# Mutations in a minibinder against a phosphoadenosine phosphosulphate reductase domain-containing protein

The target is a phosphoadenosine phosphosulphate reductase domain-containing protein.

Target sequence: MGAILFESIKTASKITDTILVGLSTGKDSIVTYDLCTKYFKNVYPYFMYLVPGLEFQERTLRYYEKLYRNEIIRMPHFELSDFYRYGSFRPADPYVKIVSITEQYDYLRLQTGAHWIACGERIADSIVRRAMIKQSGSIDLKRGRMYPIAEWNKKEILHYIKQNKLYLSPENKKLGFSFRSLEGSELAAIKSLFPADYEKILHFFPLAGAAVKRFEDYG

Starting binder sequence: MSELEKKQERVIRRAIRAIEEALKKGLPKEEVIKVLKKHLKALLDVETDDAKDVKAMIEVIESILSNIDRGDNVKGVLEVVVYQLE

Predicted starting complex, target first:
């Protein structure tokens, strides 16, 4: 892999020795986490769930906890408050307060003492970036966020995974970790492959069964 | 290019040079703050509603000052900004 792909995270590591990193068990987040373990002295990984304790997600989390001897913080996804308040696949509860992503970041910062957050998003070009900042990895000083793989393509991601022998579960390749939308197609796949996890999901989202039936009937 | 646009461009270039010089000279924290506040004031004096580049430069300086106030490494912050402005 070319040395230029690592200039963003190398530059970011000069700001602080301590980083929060979001782990979604997908390929981009796993690569971002592995990079952080190599460039930062203290790394605080976190995982935002819609349903806690799903085995198909927890398998990957436990693998990386063992690999890096570092606990992954589990916390509710900020969108969960929207699902509860407005009744996505469950009865609405108008007393639920909406939690913003900013509030969740503030919580993580308070709990760990870390400020900077590494994100596994790959960046789309912006007019402001082209006018002010040369094309490289994105470092957002205002928000304390950095995007170490922002300029990586899929081939570079997969090459890094292979070179560093990083684990991706077979279900992750199929499901893509987009479960937070509770789409019928993903729920149907979970029902087939992980029936116990599917039952846990129905406990929290009782009306999700209708979405699965609609997908099974209409495709 | 208009005379207003030329004036705004000069103020922006001076701010960028000041950031680069602060990094090159390894200025202590308090001197970096003083220099940046001087150039922030100059940028605010030429800011107009349609001056996107001036507003962007103001944001850069405000971000540096905020990071320094939070206790981030001053040299590291300046290196990132210089790199992003190249």
């Amino acid at each position: 892999m070319g040395a230029i792909l690592f200039e963003s995270i190398k530059t970011a590591s000069k700001i602080t020795d301590t980083i929060l990193v979001g782990l979604s068990t997908g390929k981009d987040s796993i690569v971002t986490y592995d990079l952080c373990t190599k460039y930062f002295k203290n790394v605080y990984p976190y995982f935002m769930y819609l349903v806690p304790g799903l085995e198909f997600q927890e398998r990957t989390l436990r693998y990386y906890e063992k690999l890096y001897r570092n606990e992954i913080i589990r916390m509710p996804h900020f969108e969960l408050s929207d699902f509860y308040r407005y009744g996505s696949f469950r009865p609405a509860d108008p007393y639920v307060k909406i939690v913003s992503i900013t509030e969740q970041y503030d919580y993580l910062r308070l709990q760990t003492g870390a400020h900077w957050i590494a994100c596994g998003e790959r960046i789309a070009d912006s007019i402001v970036r082209r006018a002010m900042i040369k094309q490289s990895g994105s470092i957002d000083l205002k928000r304390g966020r950095m995007y170490p793989i922002a300029e990586w393509n899929k081939k570079e991601i997969l090459h890094y995974i292979k070179q560093n022998k990083l684990y991706l579960s077979p279900e992750n390749k199929k499901l893509g970790f987009s479960f937070r939308s509770l789409e019928g197609s993903e729920l149907a796949a979970i029902k087939s492959l992980f029936p116990a996890d599917y039952e846990k999901i129905l406990h929290f989202f009782p009306l999700a069964g209708a979405a699965v039936k609609r997908f099974e009937d209409y495709g | 290019m208009s005379e207003l646009e030329k004036k705004q461009e000069r103020v922006i270039r001076r701010a960028i040079r000041a950031i680069e010089e602060a990094l090159k000279k390894g200025l202590p924290k308090e001197e970096v703050i003083k220099v940046l506040k001087k150039h922030l004031k100059a940028l605010l004096d030429v800011e107009t509603d349609d001056a996107k580049d001036v507003k962007a430069m103001i944001e850069v300086i405000e971000s540096i000052l905020s990071n320094i106030d939070r206790g981030d490494n001053v040299k590291g912050v300046l290196e990132v900004v210089v790199y992003q402005l190249e």

All structures and binding changes described here are computational predictions, not laboratory measurements.

## Helix 3 and the loop after it

Round 1 puts alanine in place of Ile64, a residue in the binder's helix 3 with no steady target contact. Predicted binding is stronger, and the variant becomes the parent sequence, on which further mutations are built. Ala64 makes no steady contact either, but the binder shifts, so that its Ile12 rests against target Met132 and its Glu59 and Ser63 against target Lys142. The smaller side chain may act indirectly, by letting the helices settle differently.

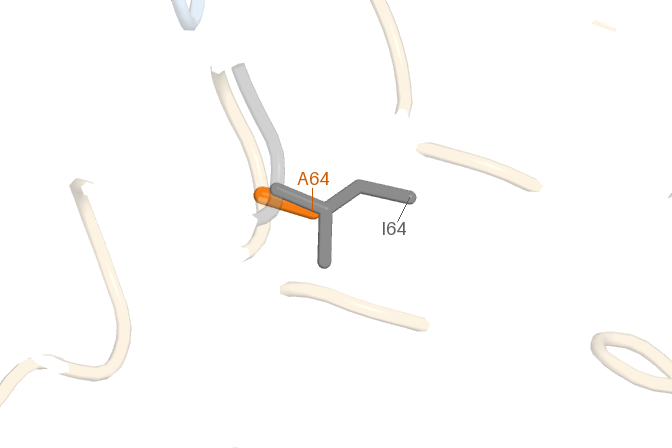
Alanine in place of Ile64, with no target residue near enough to draw; close-ups show the old side chain in gray, the new one in orange and target residues in blue. In every panel, a dashed line is a polar contact in that particular model; the discussion ignores those that don't recur across predictions.

Round 2 places phenylalanine at the binder's loop residue Asp72, which lies against target Ile15 and hydrogen-bonds to Trp116. The result is a predicted gain, and the mutation is kept. Phe72 contacts target Ile15, Thr16, His115 and Trp116, a largely nonpolar and aromatic patch that probably suits a ring better than a carboxylate. Binder Asn67 takes over hydrogen bonding to Trp116, while binder Arg70 loses its hydrogen bond to His115 and binder Leu85 leaves target Ile133.

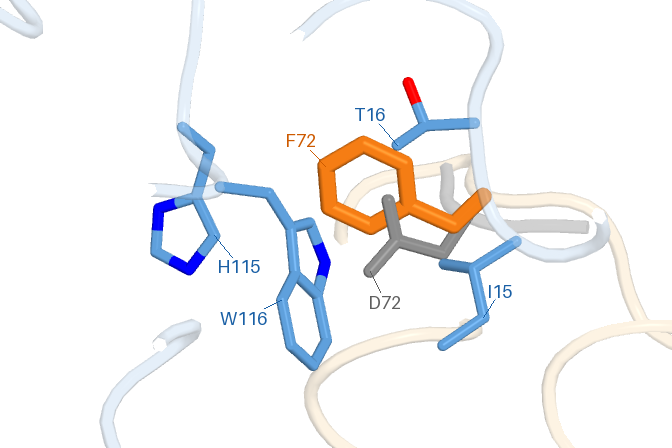
Phenylalanine in place of Asp72, with target Ile15, Thr16, His115 and Trp116.

## The faces of helices 3 and 4

Round 3 tries threonine in place of Val81, a helix 4 residue that only grazes target Leu141. The variant comes out behind in the prediction. Thr81 keeps that marginal contact, but binder Tyr83 loses touch with target Glu7 and Ser8. Threonine resembles valine in shape, so its hydroxyl may be what unsettles the end of the helix.

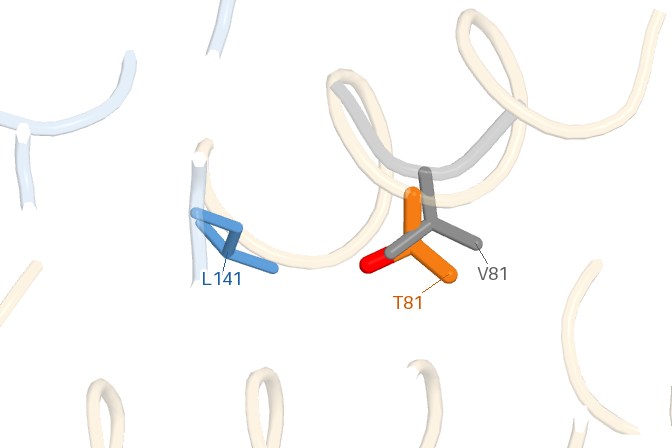
Threonine in place of Val81, beside target Leu141.

In round 4, asparagine replaces the binder's Tyr83, which lies across target Glu7, Ser8, Thr11 and Ile139. Predicted affinity decreases sharply, and no reliable binding pose emerges. A short, polar amide presumably cannot cover the surface that the aromatic ring spans.

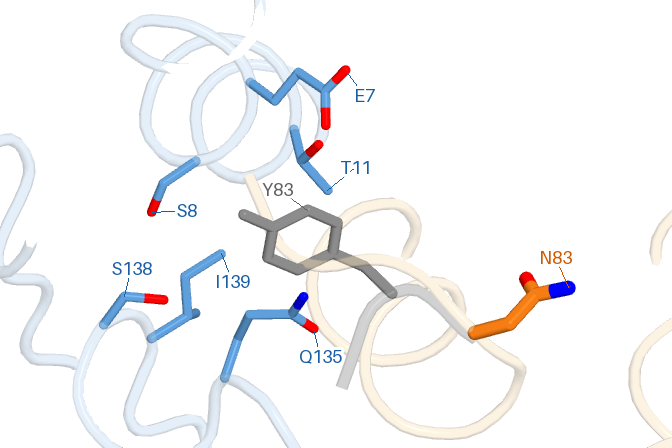
Asparagine in place of Tyr83, overlaid on the parent's pose, with target Glu7, Ser8, Thr11, Gln135, Ser138 and Ile139.

Round 5 introduces aspartate in place of Glu59, which sits in helix 3 against target Lys142. Predicted binding is essentially unchanged, and the parent sequence keeps glutamate. Asp59 forms a salt bridge with the lysine, suggesting that an acid of either length suits this partner.

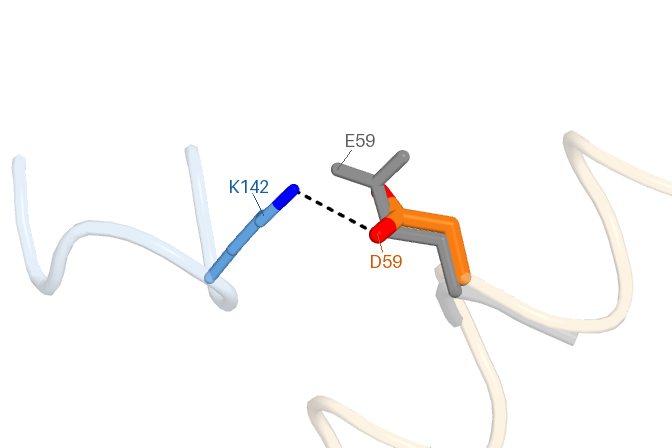
Aspartate in place of Glu59, beside target Lys142.

Round 6 substitutes aspartate for Leu85, near the end of helix 4 and only lightly in contact with target Met132. A large predicted loss follows, with no dependable placement of the binder. So faint a contact hardly explains the effect. A charge may be costly near target Met132 and Ile133, or the leucine may support the binder's own fold.

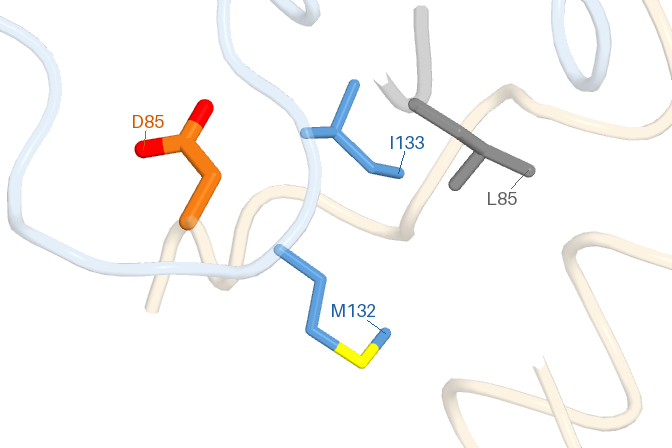
Aspartate in place of Leu85, overlaid on the parent's pose, with target Met132 and Ile133.

Round 7 tests alanine in place of Asp53, a helix 3 residue without a lasting target contact in the current parent sequence. The two come out about level in the prediction, and the mutation is not kept. Ala53 also stays clear of the target, so there is apparently little to lose in this pose.

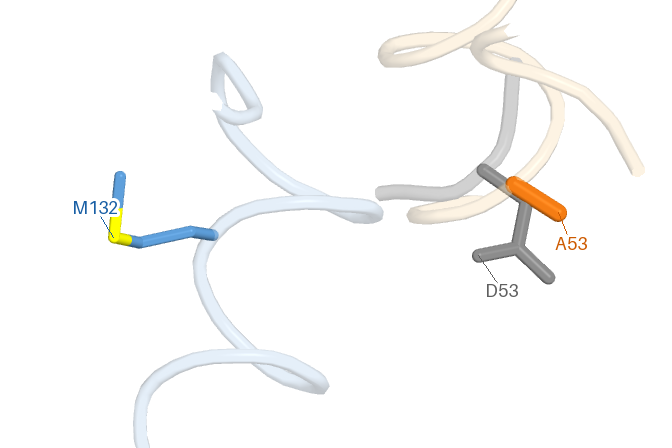
Alanine in place of Asp53, near target Met132.

In round 8, methionine takes the place of Val80, which nestles from helix 4 among target Thr11, Ile15, Ile139 and Leu141. Predicted binding is much weaker, and the complex has no well-defined arrangement. Both side chains are nonpolar, so the likely problem is that methionine is too long for this hollow.

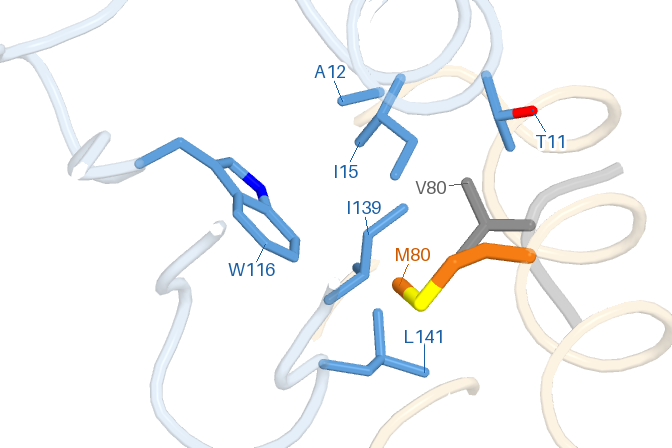
Methionine in place of Val80, with target Thr11, Ala12, Ile15, Trp116, Ile139 and Leu141.

Round 9 puts glycine in place of Val77, a helix 4 residue that just brushes target Ile15. The variant falls far behind in the prediction and finds no convincing pose. Glycine removes the nonpolar side chain and makes the backbone more flexible, which could loosen the helix that presents Val80 and Tyr83.

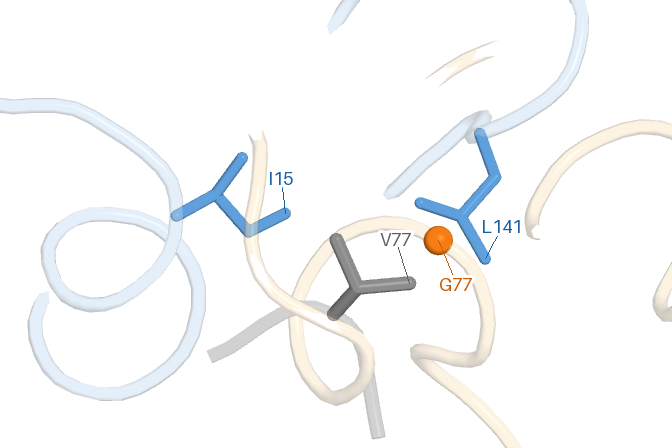
Glycine in place of Val77, overlaid on the parent's pose, with target Ile15 and Leu141.

Round 10 reverses a charge in helix 3, with glutamate in place of Arg70, which leans on target His115. Predicted affinity holds about steady, and arginine is retained. Glu70 has no steady target contact. Elsewhere, binder Glu9 reaches target Met132, while binder Asp53 meets target Arg130 and hydrogen-bonds to the backbone of Ala131. The arginine's contact is either minor or offset by these additions.

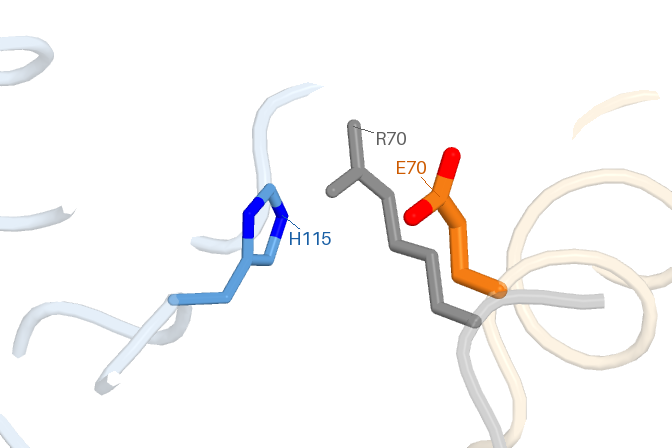
Glutamate in place of Arg70, near target His115.

Round 11 returns to the binder's Val80, set among target Thr11, Ile15, Ile139 and Leu141, and replaces it with leucine. Again there is a large predicted loss, and the binder cannot be placed with confidence. Leucine is only one carbon larger but branches farther from the backbone. Together with the methionine result, this suggests a tight limit on size and shape.

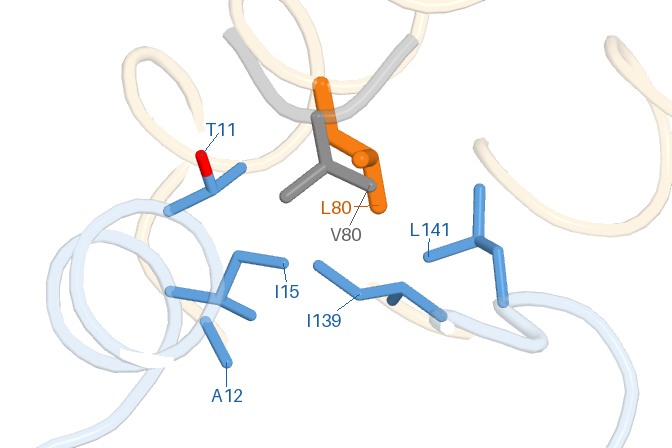
Leucine in place of Val80, with target Thr11, Ala12, Ile15, Ile139 and Leu141.

## Helix 1 and the interface margins

Round 12 introduces lysine in place of Glu21, a helix 1 residue with no steady target contact. Predicted affinity increases greatly, and this variant becomes the parent sequence. Lys21 also stays away from the target, but binder Glu9 now touches target Met132, and binder Asp53 engages target Arg130 and the Ala131 backbone. The same contacts appear in round 10 without a predicted gain, so they do not fully explain this one. An altered charge balance within the binder may contribute.

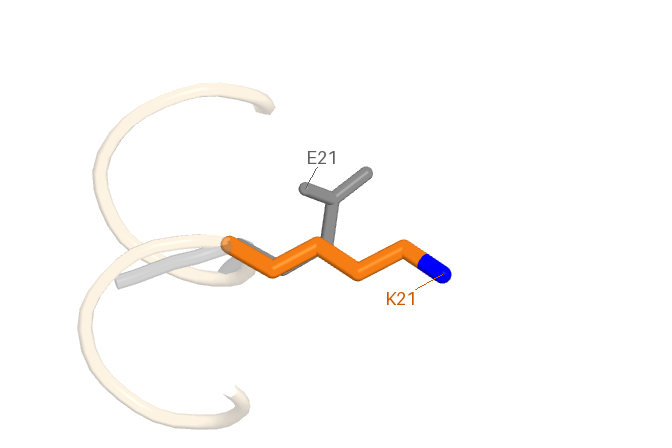
Lysine in place of Glu21, with no target residue near enough to draw.

Round 13 places alanine at Gly76, where helix 4 skims target Lys14 and Ile15. The variant comes out far behind in the prediction. The new methyl group presses on both residues and the binder shifts, separating its Glu9 and Ile12 from target Met132 and its Asp53 from target Arg130. Glycine probably allows a close approach that even a methyl group obstructs.

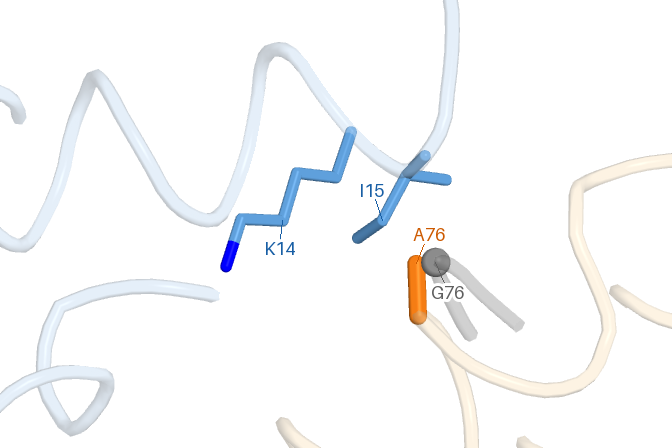
Alanine in place of Gly76, with target Lys14 and Ile15.

Round 14 tries isoleucine in place of the binder's Val77, at the fringe of target Ile15. Predicted binding is weaker. Ile77 makes the same faint contact, while binder Glu9 loses target Met132 and binder Asp53 loses target Arg130 and Ala131. Since both glycine and isoleucine fare worse, valine's size may be what seats helix 4 well.

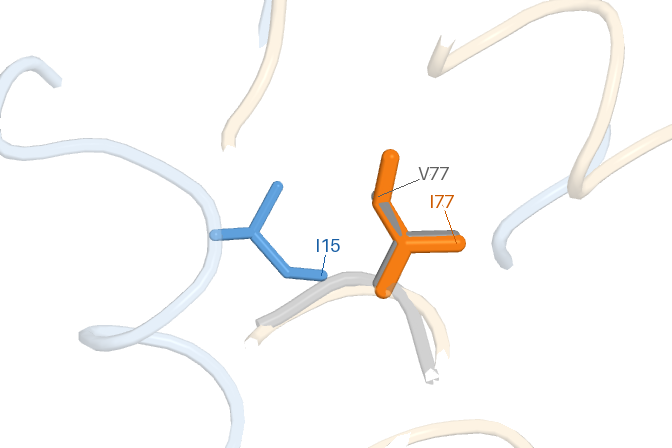
Isoleucine in place of Val77, beside target Ile15.

In round 15, alanine replaces Asp50, a binder loop residue that makes no regular contact with the target. Predicted affinity decreases steeply, and no trustworthy pose remains. Interface contacts do not account for this. Aspartate often caps the start of a helix, and it may play that role for helix 3.

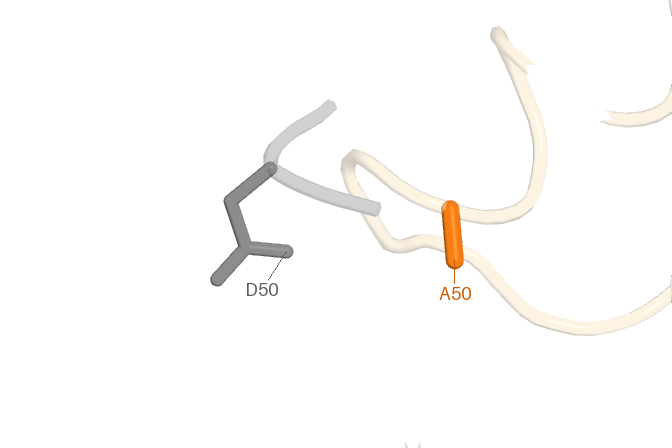
Alanine in place of Asp50, overlaid on the parent's pose, with no target residue near enough to draw.

Round 16 puts arginine in place of Lys55, a helix 3 residue that does not steadily touch the target. Predicted binding stays much the same, and lysine remains. Arg55 finds no target partner either, and preserving the positive charge probably leaves its surroundings undisturbed.

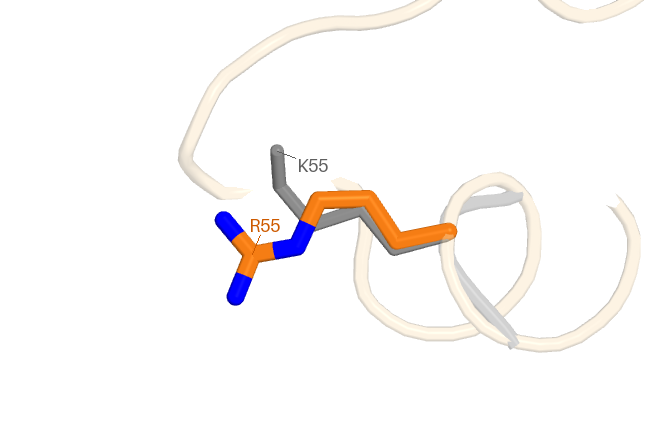
Arginine in place of Lys55, with no target residue near enough to draw.

Round 17 substitutes leucine for Gln8, which makes glancing contact with target Met132 from helix 1. The outcome is a large predicted loss. Leu8 has no steady target contact, binder Glu9 and Ile12 lose Met132, and binder Asp53 loses target Arg130. Leucine might seem a natural partner for methionine, but here it appears to alter how helix 1 lies against the target.

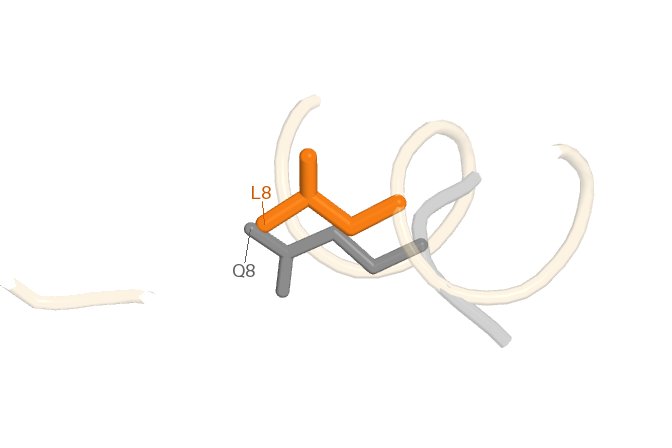
Leucine in place of Gln8, with no target residue near enough to draw.

## The whole interface

The best design is that of round 12, with alanine in place of Ile64, phenylalanine in place of Asp72 and lysine in place of Glu21. Its predicted binding is much stronger than that of the starting binder, and its interface is modelled with confidence.

Final binder sequence: MSELEKKQERVIRRAIRAIEKALKKGLPKEEVIKVLKKHLKALLDVETDDAKDVKAMIEVIESALSNIDRGFNVKGVLEVVVYQLE

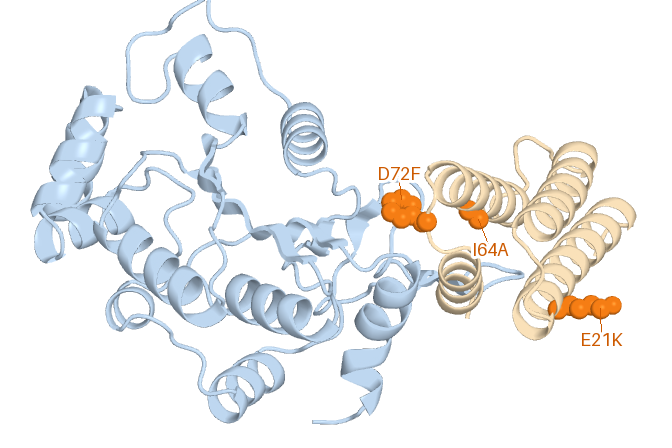
The whole final complex, with the target in pale blue, the binder in pale orange and the side chains that differ from the start as orange spheres.

The predictions favor a close nonpolar fit over target Thr11, Ile15, Ile139 and Leu141. On the binder, this means compact valine at position 80, tyrosine's broad ring at 83 and glycine at 76, supported by valines at 77 and 81 and leucine at 85. An aromatic ring at 72 suits the neighboring patch around target His115 and Trp116.

Polar contacts surround this core. Either acid serves at binder position 59, facing target Lys142. Binder Glu79 pairs with target Lys14, and binder Asn67, Asn73 and Gln84 hydrogen-bond to the target's backbone, although these four positions are untested. Binder Glu9, Ile12 and Asp53 meet the target's Arg130 to Met132 stretch, and several variants with weaker predicted binding lose contacts there.

Among positions with little or no direct contact, the predictions favor Ala64, Lys21, Asp50 and Gln8 on the binder. They argue against leucine at 8 and alanine at 50, and above all against disturbing helix 4 with added bulk at 76, 77 or 80, glycine at 77, or the polar replacements tried at 81, 83 and 85.